# A nanobody meets an OmpR/PhoB-type domain

A lone phenylalanine supplies the only aromatic ring on a patch of strands, loops and helices in the target, an OmpR/PhoB-type domain-containing protein from Alphaproteobacteria. The binder was a nanobody of 114 residues. Nothing here was measured, and every structure and outcome is a computed prediction.

Target sequence: MERALERPAPRRLLVGDVDLDPRTRSVKRGGRHVRIGPKEFRLLESLMEQPGRVLSRDELLRAVWGHAAEVELRTVDAHVSRLRRALVRGRESDPIETFRGVGYSFVER

Starting nanobody: QVQLVESGGGLVQVGGSLRLSCVVSGSIRDIIIMGWYRQAPGKRREMVADIINARRIYYAGSVKGRFTISRDNAKKTSYLQMNNVKPEDTGVYYCRLSSARDYWGQGTQVTVSS

Computed backbone of the complex, before any changes:
């Protein structure tokens, strides 16, 4: 069955200790609320949908900004940096892996 | 100029095996991802398998246990061994290589017949 015409309602994602709820647009890490903007939320959601997969900067740009002609790939890097700062506090591990010049992945732990 | 050339596609019977090759020509530095994607008629292109940093391998759930990706750095070649193929594996298979930029091959057709 092909679902190309409509995407189902976004669903809650739980990977490791990060819990993302698209209905409330909330993110929790180990029970702590994580405050992030709309673009960082879409980035995190995109990465968490396929844990361990490396999404290219181009894939992330299209997933978050669409086919906007004026958004550079460096914009993805800046928003990932902001997302990281919000997700990682104290002794928490960084769940985002960087692949320089290529993209990012979300890994459990 | 960098080119990716796929070969090895063709007709294969259900349950059979096929090996795809992707040869990289030209000079390229610091290959980060070597992988394969596929696209069936009327469907979106989907990831099949990636080798990341020559260490981590990620497979799509639909091919896990049946397909094996590998690379030969000396020959600048990526391989996709397809075993126990199913009708759902029919499509155009594209080689992908990521470094400072993404490179794609032109694709090779795989058709699984009963």

Numbering runs sequentially along each chain and follows no antibody scheme. Each round altered the working design, meaning the best so far, and substitutions were carried forward only where stated.

## The three binding loops

Round 1 put aspartate in place of Asn53 and leucine in place of Arg56 in the binder's CDR2, with glutamate in place of Asp102 in CDR3. The starting nanobody could not be placed reliably on the target, so the old residues had no known partners. The substitutions compromised predicted affinity. The variant's placement was also uncertain, leaving the cause open.

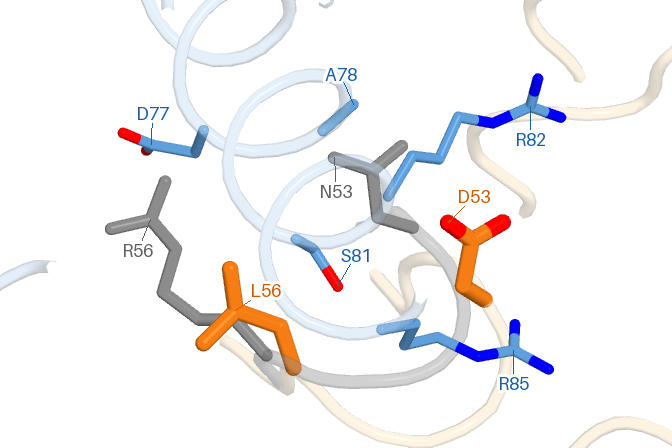
Leucine in place of Arg56 and aspartate in place of Asn53 (old side chains gray, new ones orange) near target Asp77, Ser81, Arg82 and Arg85 (blue), with the old binder laid onto the new pose. These views use one predicted model apiece and draw its polar contacts as dashes; the text counts only contacts that most of the models share.

In round 2, introducing methionine in place of Ser98 in CDR3 decreased predicted affinity. Methionine is much longer than serine, but without a dependable pose for either design, crowding was only a guess.

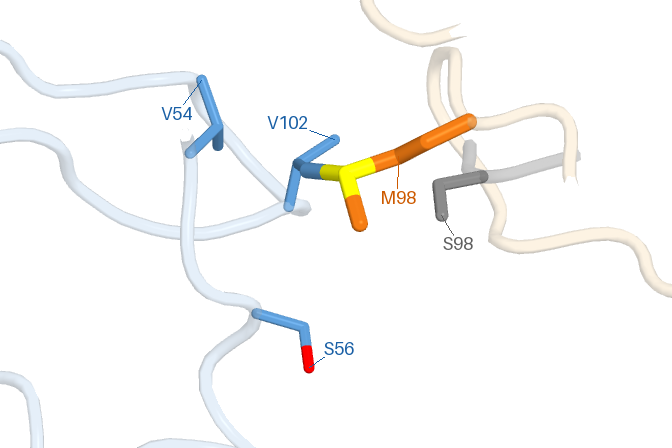
Methionine in place of Ser98, with target Val54, Ser56 and Val102.

Round 3 spanned all three loops, with leucine in place of Ile31, glutamate in place of Tyr58 and aspartate in place of Ala100. This variant showed reduced binding in the prediction. It carried two more negative charges, but no trustworthy contacts linked them to the result.

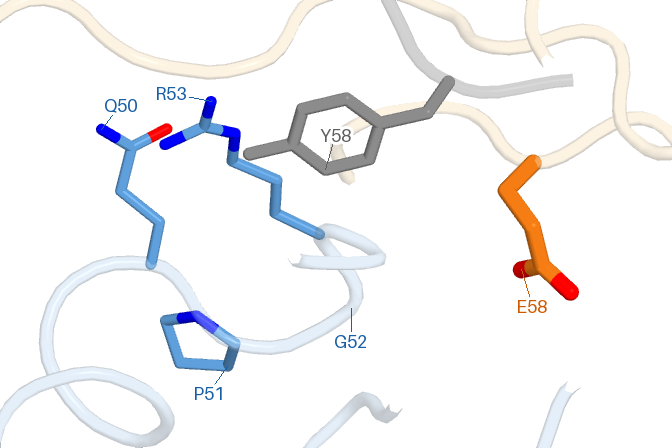
Glutamate in place of Tyr58, with target Gln50, Pro51, Gly52 and Arg53.

Round 4 assessed tyrosine in place of Arg56 and aspartate in place of both Ser98 and Ala100. Modelled binding was weaker than that of the working design, still the starting sequence. Again, no settled pose emerged to explain why.

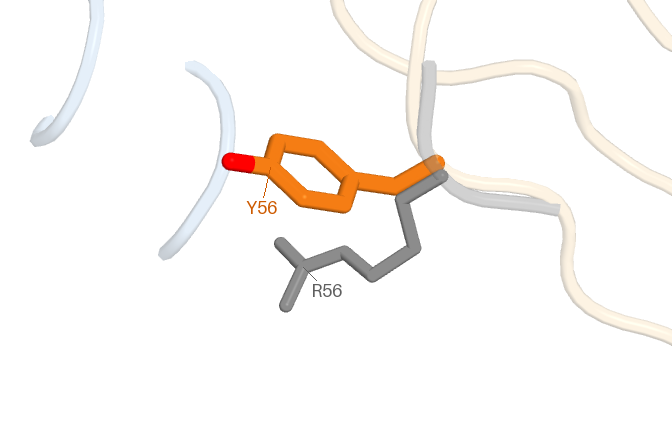
Tyrosine in place of Arg56, with the old binder laid onto the new pose and no target residue near enough to draw.

Round 5 put histidine in place of Ser99 in CDR3. The predicted outcome, compared with the working design, was a large gain, and the substitution was kept. The nanobody now had a credible pose, yet its His99 only grazed target Gly101 and Val102. So little contact did not explain the gain, although histidine may have influenced the loop's shape.

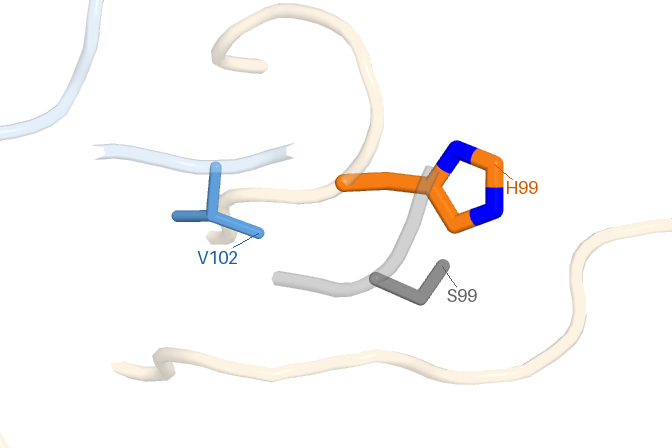
Histidine in place of Ser99, with target Val102.

## Around the target's Arg53 and Val54

Round 6 combined methionine in place of Ile32, leucine in place of Ile33 and glutamine in place of Asp50. Both CDR1 isoleucines had rested on target Val102, with Ile33 also reaching target Val54, while Asp50 had formed a salt bridge with target Arg53. The substitutions boosted predicted affinity, and all three were kept.

Binder Met32 reached target Phe99 as well as Val102, and binder Leu33 retained both valines. Binder Gln50 lay against target Arg53 and Val54 and hydrogen-bonded to the latter's backbone. The backbone of binder Ala100 gained hydrogen bonds to target Arg57 and Gly101, and binder Arg96 no longer sat near the like charge of target Arg53. In exchange, binder Ile52 left target Val54, and binder Arg56 left target Phe99. Methionine's reach and glutamine's ability to donate hydrogen bonds may both have helped, but no single substitution could be credited.

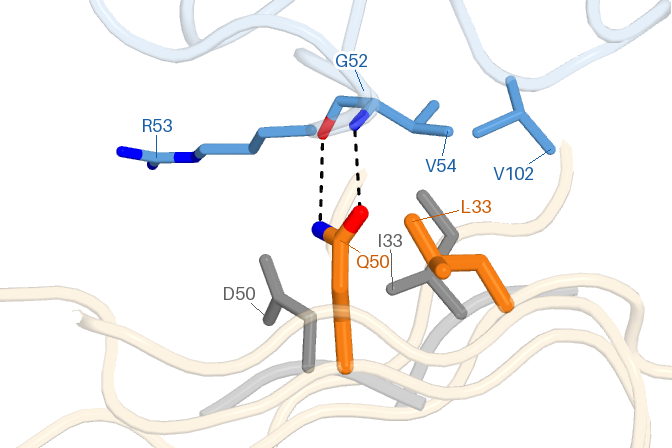
Glutamine in place of Asp50 and leucine in place of Ile33, with target Gly52, Arg53, Val54 and Val102.

Round 7 put aspartate in place of Tyr58, whose ring had lain against target Gly52 and Arg53. Introducing it sharply decreased predicted affinity, and the pose became unreliable. An acid might seem a natural partner for arginine, but this loop probably needed a broad ring to cover the glycine backbone and the arginine's flank.

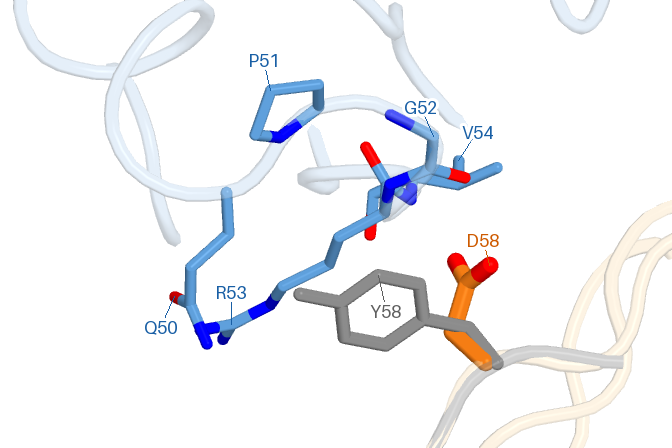
Aspartate in place of Tyr58, laid onto the earlier pose beside target Gln50 through Val54.

Round 8 brought proline in place of Leu33, histidine in place of Tyr58 and alanine in place of Asp102. The leucine had touched target Val54 and Val102, and the tyrosine target Gly52 and Arg53. The aspartate had hydrogen-bonded to target Ser56 and, through its backbone, to target Asp58. The variant showed greatly reduced binding in the model and could not be placed with confidence. Three contact points had changed at once, and proline may also have distorted CDR1.

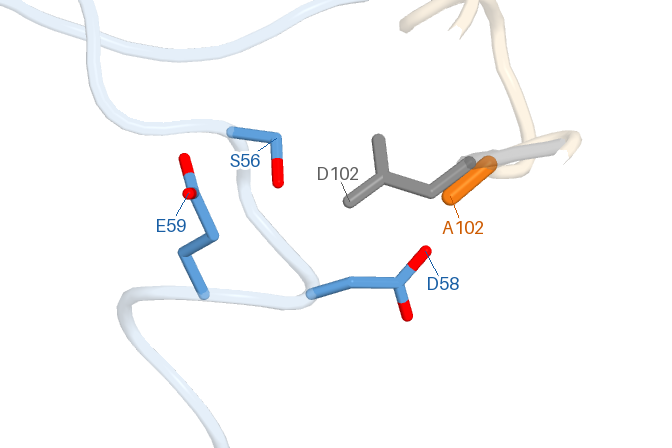
Alanine in place of Asp102, laid onto the earlier pose beside target Ser56, Asp58 and Glu59.

## The target's Glu59 and Glu97

Round 9 put tyrosine in place of both Arg56 and Arg96, and aspartate in place of Ala100. Binder Arg56 had formed a salt bridge with target Glu97 and hydrogen bonds with the target's Ser105 and Gly52 backbone. Binder Arg96 had paired with target Glu59 and bonded to target Ser56, while the alanine's backbone had held target Arg57 and Gly101. Predicted binding was far weaker than that of the working design.

Binder Tyr56 kept the bond to target Gly52 and leaned on target Val54 and Phe99, but binder Tyr96 and Asp100 merely brushed target Glu59 and Leu73, respectively. Binder Met32 lost target Phe99, and binder Gln50 lost target Arg53. New contacts from framework Arg44 and Arg45 to the target's N-terminus did not compensate. Losing both original salt bridges and the backbone bonds at position 100 was a plausible cause, though the effects could not be separated.

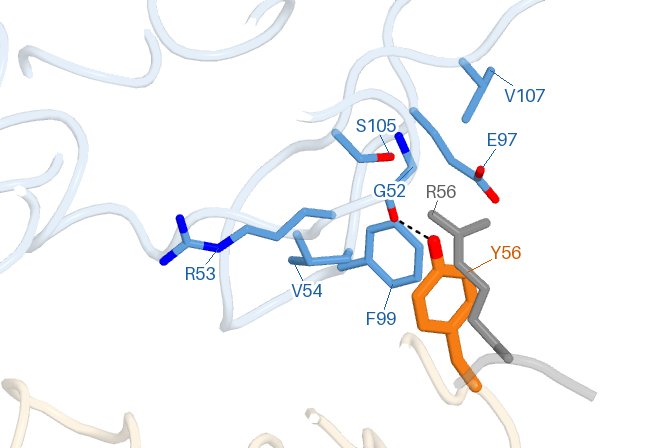
Tyrosine in place of Arg56, with target Gly52, Val54, Glu97, Phe99 and Ser105.

Round 10 tried lysine in place of Arg56, the partner of target Gly52, Glu97 and Ser105. Against the working design, the computed outcome was a loss. Lysine preserved the salt bridge and touched target Phe99, but made neither hydrogen bond. Binder Ile52 regained target Val54, while binder Gln50 and Ala100 lost target Arg53 and Arg57, respectively. Positive charge alone apparently could not stand in for arginine's broad, flat head.

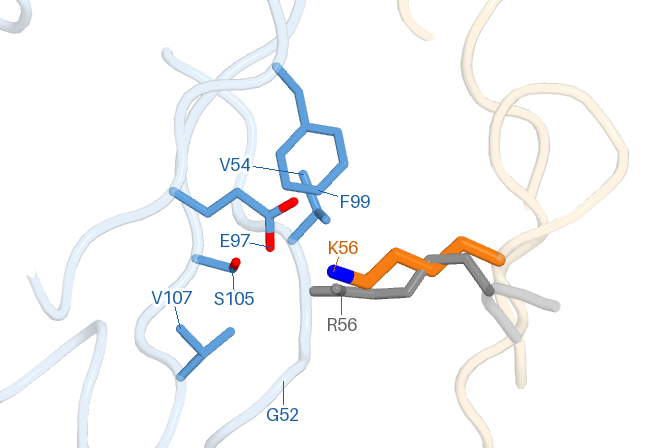
Lysine in place of Arg56, with target Gly52, Glu97, Phe99 and Ser105.

## Between the target's Val102 and Val54

Round 11 put leucine in place of Ser98, which had sat against target Val102. The substitution severely compromised predicted affinity. Leucine still touched that valine, but binder Leu33 no longer did. Binder Tyr37 also lost its hydrogen bond to target Glu59, and binder Gln50 its packing against target Val54. The extra bulk probably pushed neighbouring contacts apart, which would also fit the earlier methionine result.

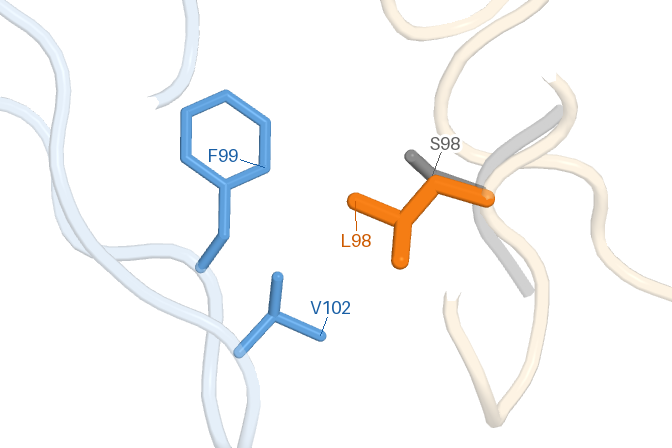
Leucine in place of Ser98 near target Phe99 and Val102, with the old binder laid onto the new pose.

Round 12 put histidine in place of Leu33, which had spanned target Val54 and Val102. Introducing it greatly decreased expected affinity and left no dependable pose. A rigid, polar ring was probably a poor match for two hydrocarbon side chains.

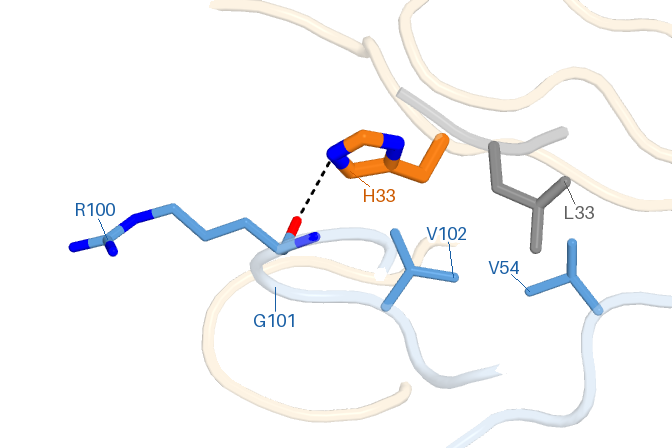
Histidine in place of Leu33, with target Val54, Arg100, Gly101 and Val102.

Round 13 tried phenylalanine in place of the binder's Gln50, which had touched target Arg53 and Val54 and bonded to the valine's backbone. The variant showed much poorer predicted binding, and its placement was uncertain. Phenylalanine cannot make that hydrogen bond, and its ring may have been too large for the space.

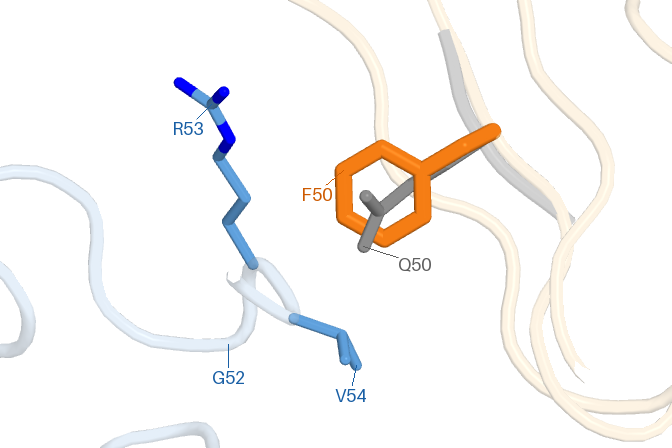
Phenylalanine in place of binder Gln50, laid onto the earlier pose beside target Gly52, Arg53 and Val54.

Round 14 assessed threonine in place of Ser98, the small neighbour of target Val102. Modelled binding was stronger than that of the working design, and threonine was kept. It still met the valine, and binder Arg56 regained target Phe99, although binder Leu33 lost target Val54 and binder Ala100 lost target Arg57. These exchanges did not clearly explain the gain. One added methyl group may have filled the space without the crowding suspected for longer side chains.

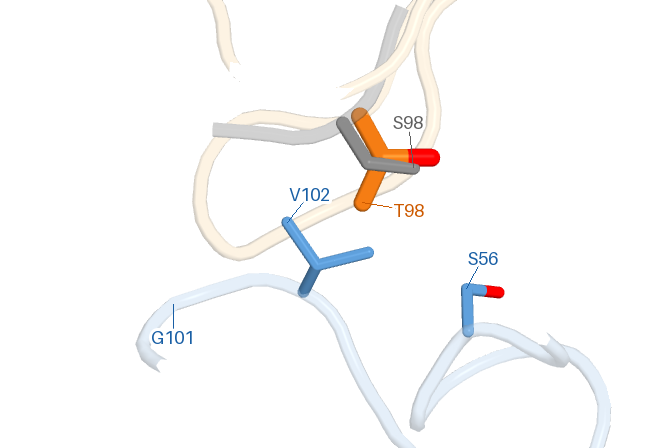
Threonine in place of Ser98, with target Ser56, Gly101 and Val102.

## Polar contacts of CDR2 and CDR3

Round 15 combined aspartate in place of binder Gln50, glutamine in place of Tyr58 and serine in place of Asp102. On the target, the first position had held Val54, the second Gly52 and Arg53, and the third Ser56 and Asp58. The predicted outcome relative to the working design was a heavy loss, with no reliable pose. Removing the tyrosine ring may have contributed, as in round 7, but its share could not be isolated.

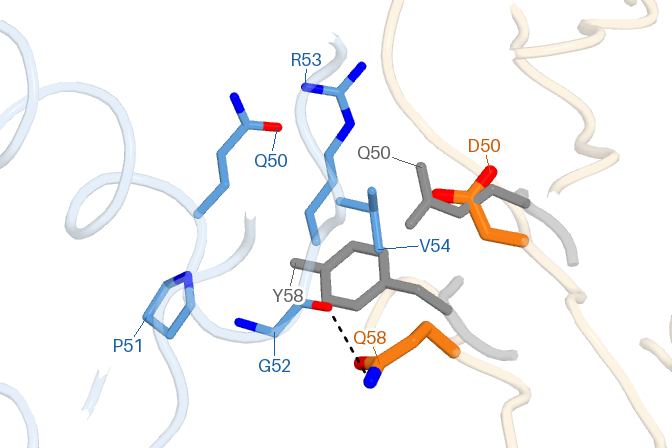
Glutamine in place of Tyr58 and aspartate in place of binder Gln50, with target Gln50 through Val54.

Round 16 tested tyrosine in place of Arg56 on its own. The arginine had paired with target Glu97, bonded to target Ser105 and rested on target Phe99. The substitution left predicted affinity about the same and was not kept. Tyrosine hydrogen-bonded to target Glu97 and lay against both it and Phe99. Alongside the lysine result, this suggested that a flat group with a polar edge mattered more than charge.

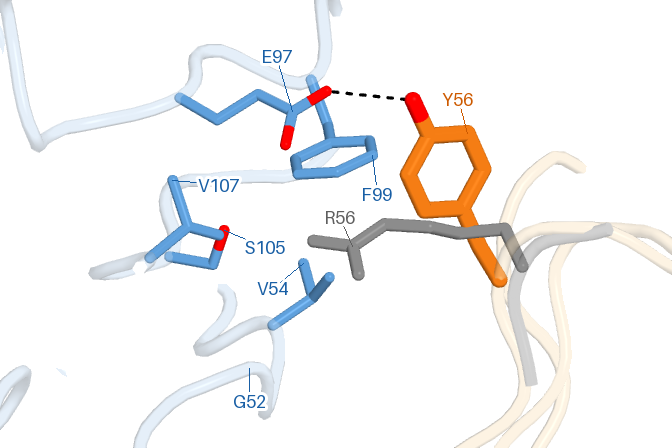
Tyrosine in place of Arg56, with target Glu97, Phe99, Ser105 and Val107.

Round 17 put glycine in place of Asp102, which had hydrogen-bonded to target Ser56 and Asp58 despite lying near the negative charges of target Asp58 and Glu59. Introducing glycine decreased predicted affinity. It scarcely reached target Asp58, and binder Arg101 lost both its salt bridge to that residue and its contact with target Leu73. Binder Arg96 gained a bridge to target Asp58, and binder Leu33 regained target Val54. The aspartate's bonds and its support of the loop probably outweighed any repulsion.

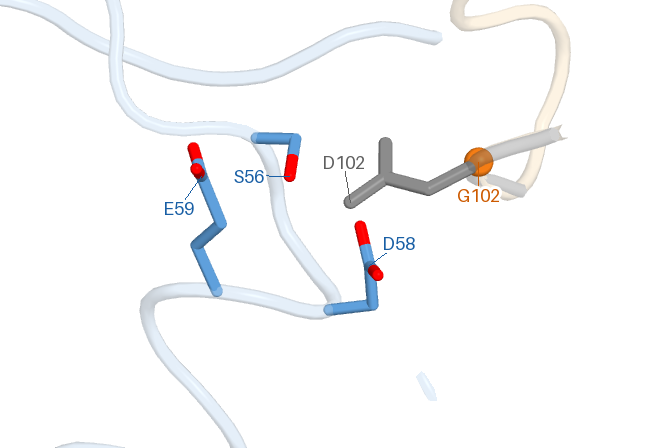
Glycine in place of Asp102, with target Ser56, Asp58 and Glu59.

## The whole interface

The best design came from round 14. It carried methionine in place of Ile32, leucine in place of Ile33, glutamine in place of Asp50, threonine in place of Ser98 and histidine in place of Ser99. It was predicted to bind far better than the start, through a confidently modelled interface.

Final nanobody: QVQLVESGGGLVQVGGSLRLSCVVSGSIRDIMLMGWYRQAPGKRREMVAQIINARRIYYAGSVKGRFTISRDNAKKTSYLQMNNVKPEDTGVYYCRLTHARDYWGQGTQVTVSS

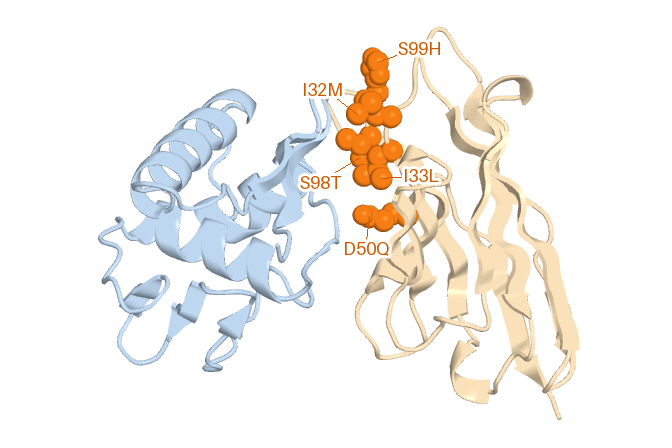
The final complex, with the target pale blue, the binder pale orange and side chains that differ from the start as orange spheres.

The predictions favored nonpolar cover for target Phe99 and Val102, supplied by binder Met32, Leu33 and Ile52, with a compact threonine at binder position 98. Along target Gly52 to Val54, they favored the ring of binder Tyr58 and the amide of binder Gln50, supported by framework Tyr37 and Met47. Histidine was favored at binder position 99 despite little direct contact.

Facing target Glu97 and Phe99, binder position 56 suited arginine or tyrosine. Target Glu59 and Asp58 paired with binder Arg96 and Arg101, while binder Asp102 held target Ser56 and the backbone of binder Ala100 met that of target Gly101. In the binder, the predictions argued against long side chains at 98, histidine at 33, phenylalanine at 50, lysine at 56, aspartate at 58 and glycine at 102.